# Shaping a nanobody against an NTF2 family protein

The target was a nuclear transport factor 2 family protein from Bacteroidota, possibly a single domain of it. The site combined a helix, several strands and neighbouring loops, with aromatic side chains among acidic ones.

Target sequence: MTDNEIKEQLDGMLTMVHNGEILEAIDKYYHDELVTQEGVNGEPLVGGKKAYLEGYKEFLENMSRVTTFKGTPGLTGVNVSTIGWELDFDNKLPQWGTVNFNELAVQEWKDGKIYRETYFYKPE

Starting nanobody: QVQLQESGGGLVQAGGSLRLSCAVSGSLGPPYVIGWYRQAPGKQREFVASILSDGKKNYRDSVKGRFTISRDNAKNTVYLQMNSLKPEDTAVYYCNAAELYIHSDPWLREYWGQGTQVTVSS

Predicted complex (target, then binder):
Amino acid sequence: MTDNEIKEQLDGMLTMVHNGEILEAIDKYYHDELVTQEGVNGEPLVGGKKAYLEGYKEFLENMSRVTTFKGTPGLTGVNVSTIGWELDFDNKLPQWGTVNFNELAVQEWKDGKIYRETYFYKPE
Amino acid sequence: QVQLQESGGGLVQAGGSLRLSCAVSGSLGPPYVIGWYRQAPGKQREFVASILSDGKKNYRDSVKGRFTISRDNAKNTVYLQMNSLKPEDTAVYYCNAAELYIHSDPWLREYWGQGTQVTVSS
């Protein structure tokens, strides 16, 4: 995909996310064979988009209050893009209380869809 | 592999103090939480106190003002200072850590210590 094609797809995806259509955006813009990996401590997720959607749905159902869920597009190139994510929420588990975190997502595109997404967190 | 090792439990008279330690081996990815749960005989395990990777602290209402959680990053150790102890604080105290991986399955990864006995005599 060209830089401009990727920017157009990301605009569509972010519009859906910012309207609260998070699971729908994943279903529409992510590849069936999706691979996700959380930085240094994460194992790559096995099971593609279907497994990712199931786990992410469970995570969203655990949120008791979401105050921020915002994506900001970064650089884009041939078959590559970045998004900065900001999330604030209360977790239903009492040991967590209010959680704020920011992450950088690096995306690789295949067949017009996000095929690989790797997440990096701000060091503490 | 993350591992948790508690120490500092024991027998103390009511009104006394104890300091529990939880030594963490390995690396936790942020956001994470480290804290303490306790379980008295015949009762459910209950949350006591926690400290998040960004330094925020949470306490069970019944211990707030008496217990203080802290972290020494150089030693990778979390402390629970327990003051003004009461017989109802008698329990096995467990260190717990959890990592939040919202893009993973499972999205929550937990680690538990083996527990340390705290006994408060009247």

All structures and binding effects here were computed, and would need confirming by experiment. Numbering runs sequentially along each chain, without an antibody scheme. Every change was in the nanobody, and each mutant was built on and compared with the best design so far, called the reference.

## 1. V33Y

V33Y, in CDR1, was neither a better nor a poorer predicted binder. Valine packed against target Q95 and W96, and the much larger tyrosine found only the same partners. The starting design remained the reference.

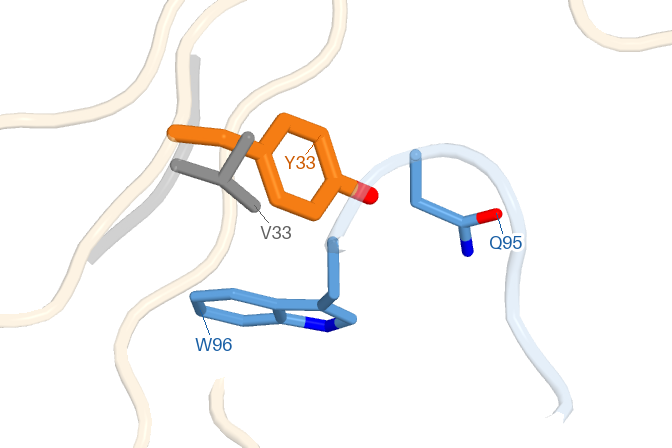
V33Y beside target Q95 and W96, with the old side chain gray, the new one orange and target residues blue. Dashes in these pictures mark polar contacts in a single prediction; the text counts only contacts that most of the models share.

## 2. Y32V/S50T

Combining Y32V in CDR1 with S50T in CDR2 gave a poorer predicted binder. Valine lost tyrosine's faint contact with target W96, while threonine kept serine's packing on target Q95 and hydrogen bond to its backbone. Neighbouring contacts shifted, with binder V33 leaving target Q95 and binder F47 leaving target P94. Either change could have been responsible, and neither was kept.

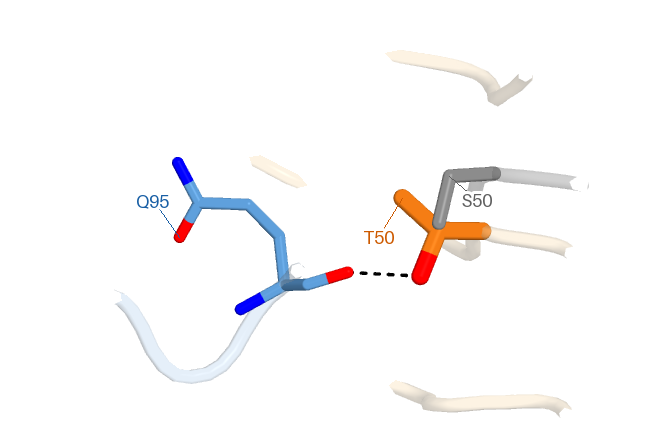
S50T beside target Q95.

## 3. L28M

With L28M in CDR1, the nanobody was a comparable predicted binder. Neither side chain touched the target steadily, which probably made this hydrophobic swap unimportant. Leucine stayed.

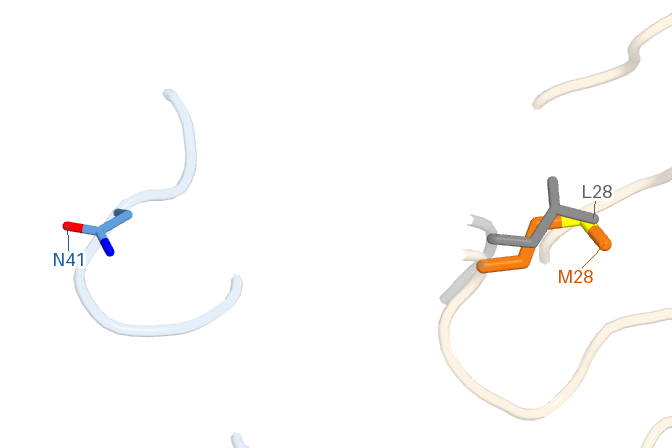
L28M with target N41.

## 4. E99L

The CDR3 change E99L made a poorer predicted binder and was dropped. Glutamate had only grazed target W96, leucine made no lasting contact, and binder F47 slipped off target P94. These small differences did not clearly explain the result.

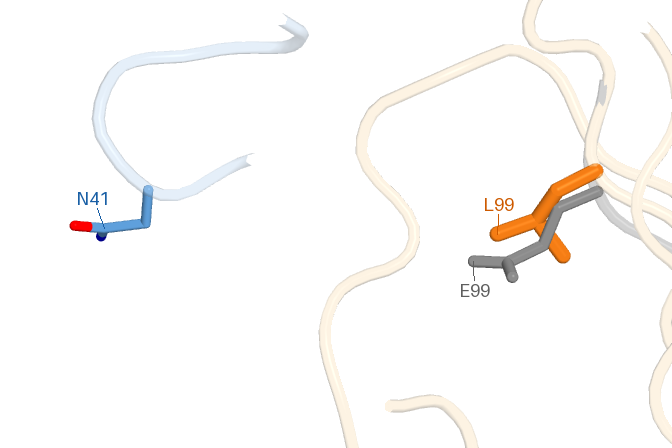
E99L with target N41.

## 5. S50I

S50I, in CDR2, was a poorer predicted binder. Isoleucine reached target W96 but gave up serine's hydrogen bond and packing with Q95. Binder V33, F47 and L52 also lost contacts along that target loop, suggesting that a branched hydrophobic group disturbed a close fit. Serine was retained.

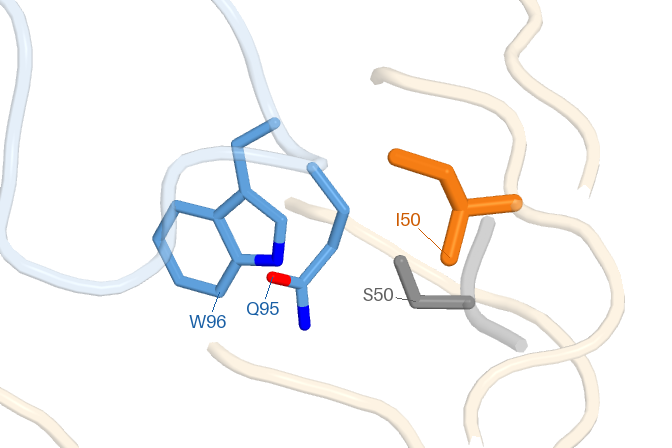
S50I beside target Q95 and W96.

## 6. V33N

V33N left the nanobody an equivalent predicted binder, so the reference stood. Asparagine still packed on target W96, though no longer on Q95. Together with the tyrosine result, this suggested that this CDR1 position tolerated varied size and polarity.

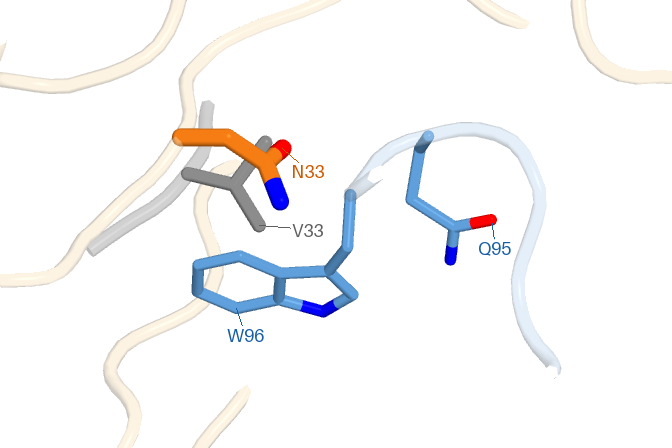
V33N beside target Q95 and W96.

## 7. L100M/S104N

The CDR3 pair L100M/S104N produced a better predicted binder and became the reference. Leucine had packed on target F59, F89 and W96; methionine kept F89 and W96 and exchanged F59 for V99. Its flexible, unbranched chain may have suited this largely aromatic patch. Asparagine, like serine, only brushed the target, now at E43, L45 and G55. Binder N58 also gained a hydrogen bond to the target W96 backbone. This mutant alone could not separate the two changes.

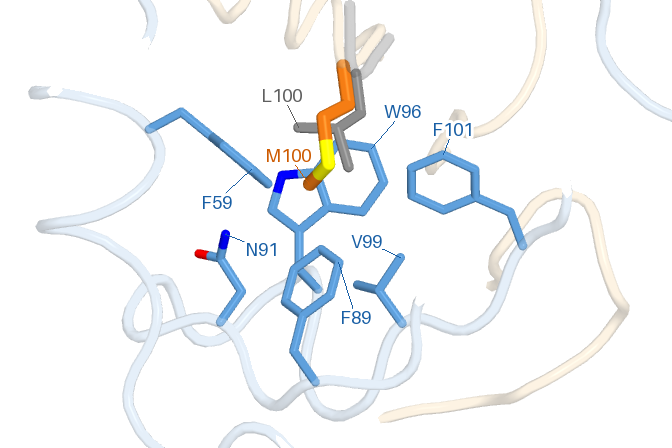
L100M among target F59, F89, N91, W96, V99 and F101.

## 8. N58K/L108Y

N58K in CDR2, together with L108Y in CDR3, yielded a poorer predicted binder. Asparagine had hydrogen-bonded to the target backbone at Q95 and W96, whereas lysine bonded at P94. Tyrosine kept leucine's packing on target W96, added L93, and hydrogen-bonded to Q95 and W96. These additions may not have offset the loss of asparagine's bonds, but neither change was tested alone. Both were discarded.

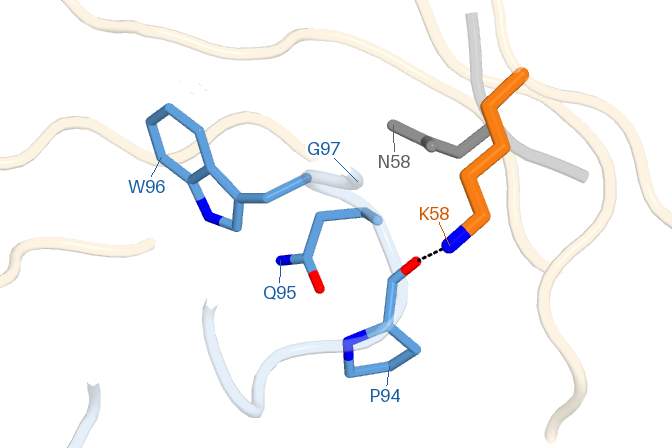
N58K near target P94, Q95, W96 and G97.

## 9. M100I

M100I, in CDR3, was a much poorer predicted binder, so methionine stayed. Isoleucine still packed on target F89 and W96 but, like the original leucine, missed V99. Hydrophobicity alone was apparently insufficient, and branching next to the backbone may have fitted especially badly.

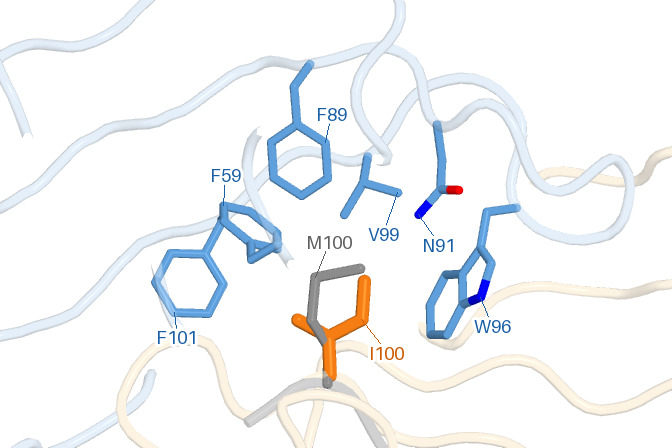
M100I among target F59, F89, N91, W96, V99 and F101.

## 10. L108F

Introducing L108F in CDR3 gave a similar predicted binder. Phenylalanine packed on target L93 where leucine had packed on W96, apparently an even trade of hydrophobic partners. The reference kept leucine.

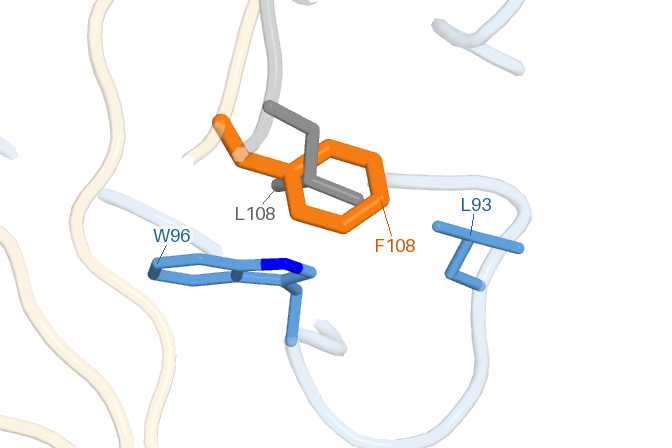
L108F beside target L93 and W96.

## 11. S50E/K56R

The CDR2 pair S50E/K56R was a far poorer predicted binder and was set aside. Serine had bonded to the target Q95 backbone, and lysine had lightly touched target T98. The mutant could not be placed reliably, leaving no new contacts to read. Burying a charged glutamate against the loop was a plausible cause, though arginine may have contributed.

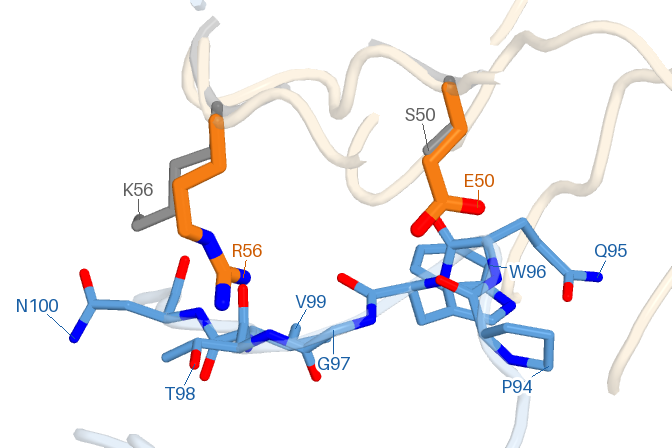
S50E/K56R laid onto the earlier design's pose, near target P94 through N100.

## 12. S50Y/E99P

A much poorer predicted binder resulted from S50Y in CDR2 with E99P in CDR3. The changes removed the serine bonded to target Q95 and the glutamate skimming target W96, and the modelled complex was too uncertain to interpret. Tyrosine might have crowded the target loop, or proline might have distorted CDR3. Neither was carried forward.

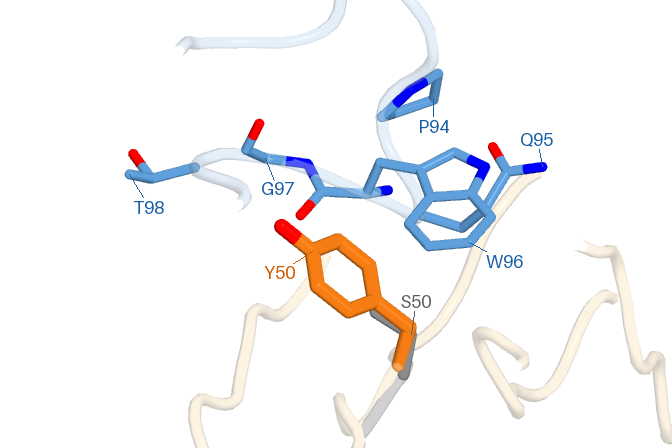
S50Y laid onto the earlier design's pose, near target P94 through T98.

## 13. N104S

The CDR3 reversion N104S was about as good a predicted binder as the reference, which kept asparagine. Serine made only a glancing contact with target E38, replacing equally faint ones with E43, L45 and G55. Because this mutant differed from the start only by L100M, methionine appeared to account for the earlier gain. Binder N58 lost its bond to target W96, and binder W107 its packing on target L93, without evident cost.

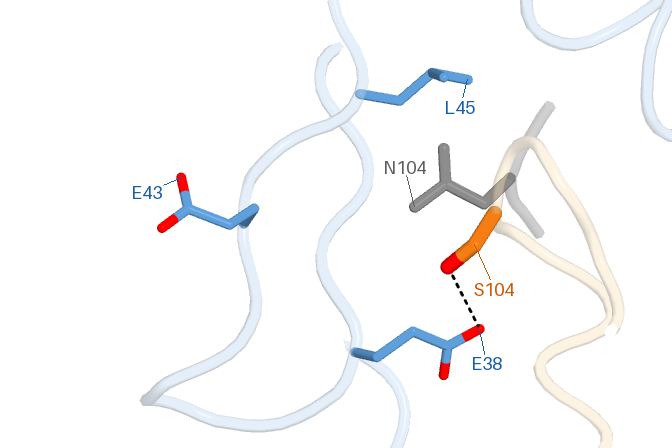
N104S near target E38, E43 and L45.

## 14. L52V

Shortening a CDR2 side chain with L52V gave a poorer predicted binder. Both residues packed on target W96, and the contacts lost elsewhere had just proved dispensable. Valine may have covered the tryptophan ring less fully, although the contacts did not establish this. Leucine remained.

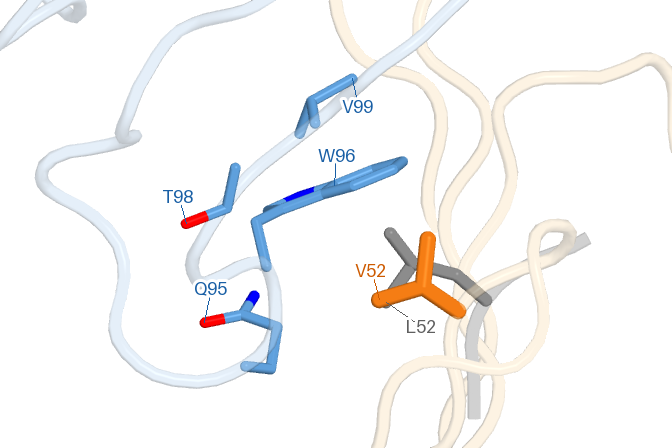
L52V near target Q95, W96, T98 and V99.

## 15. S50P

S50P, in CDR2, was a poorer predicted binder and was not kept. Proline preserved packing on target Q95 but could not supply serine's hydrogen bond. Since the mutant with threonine had kept that bond and still fared worse, small size may have mattered here as well as the hydroxyl.

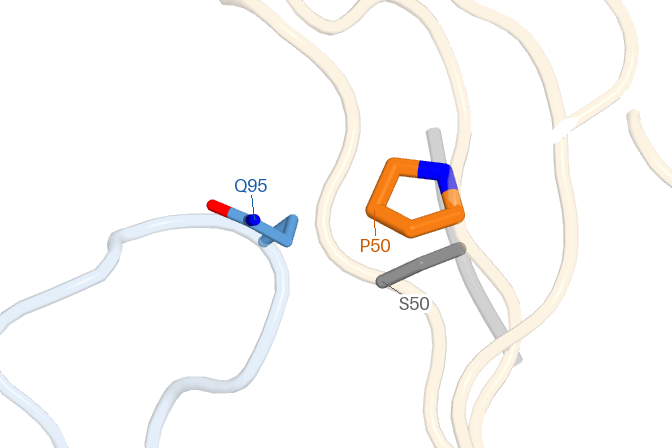
S50P beside target Q95.

## 16. P31L

With P31L in CDR1, the nanobody became a better predicted binder and the new reference. Proline had packed on target F101, and leucine extended that contact to Y121, which binder P30 now also touched. The longer hydrophobic side chain probably covered more of this aromatic strand surface. Farther away, binder N104 gained a hydrogen bond to the target E43 backbone.

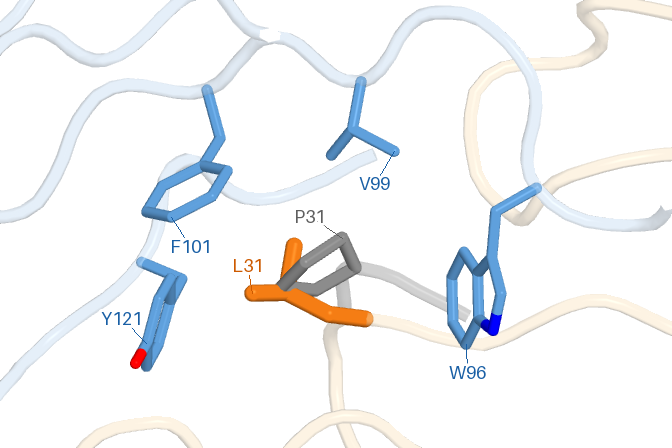
P31L near target W96, V99, F101 and Y121.

## 17. I102P

I102P, in CDR3, was a better predicted binder and was adopted. Proline kept isoleucine's packing on target F59 but lost F101 and a backbone hydrogen bond to E38. Binder M100 gained packing on target F59, and binder H103 on target Y56, while H103's hydrogen bond to target Y119 and a salt bridge between binder R109 and target E43 disappeared. The contacts alone did not explain the gain; proline may have stiffened the loop in a suitable shape.

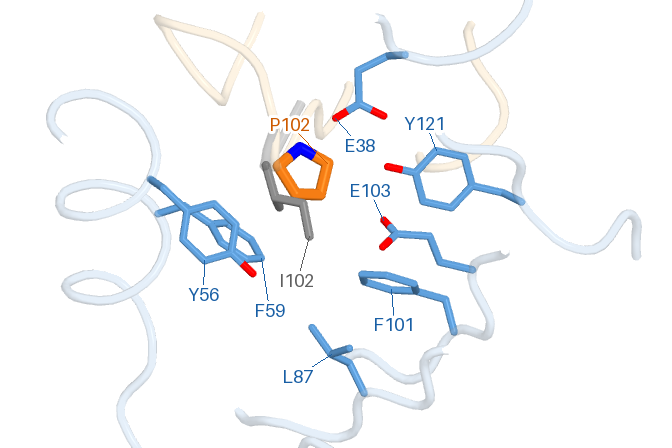
I102P among target E38, Y56, F59, L87, F101, E103 and Y121.

## What this target wants

The best design carried P31L/L100M/I102P/S104N and was a far better predicted binder than the start, with a confidently modelled interface.

Final nanobody: QVQLQESGGGLVQAGGSLRLSCAVSGSLGPLYVIGWYRQAPGKQREFVASILSDGKKNYRDSVKGRFTISRDNAKNTVYLQMNSLKPEDTAVYYCNAAEMYPHNDPWLREYWGQGTQVTVSS

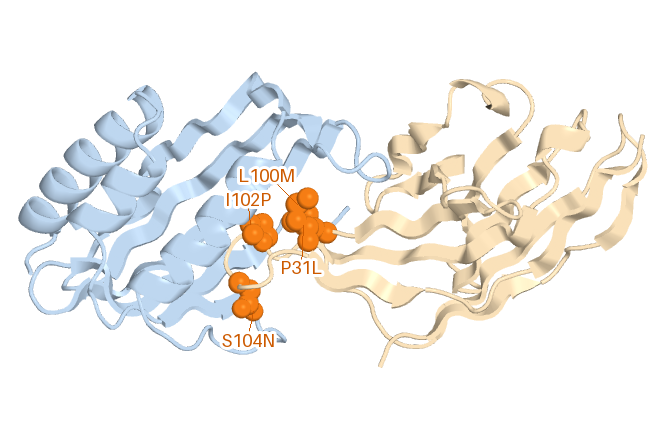
The final complex, with the target pale blue, the binder pale orange and side chains that differ from the start as orange spheres.

At the target's P94–W96 loop, the predictions favored a close fit, with binder S50 as a small hydrogen-bonding residue and L52 covering target W96. Binder N58 bonded to the loop's backbone, supported by framework Y37 and F47, although none of these three was tested alone.

On the aromatic surface, they favored flexible methionine at binder position 100, leucine at 31 to reach target F101 and Y121, and proline at 102 against target F59. Binder H103 hydrogen-bonded to target T36, E38, Y52 and E103, and binder W107 lay against the helix; both were prominent but never varied.

Binder positions 28, 33, 104 and 108 tolerated the single changes tried. The predictions argued against replacing serine at 50, shortening leucine at 52, putting a branched side chain at 100, or exchanging glutamate for leucine at 99.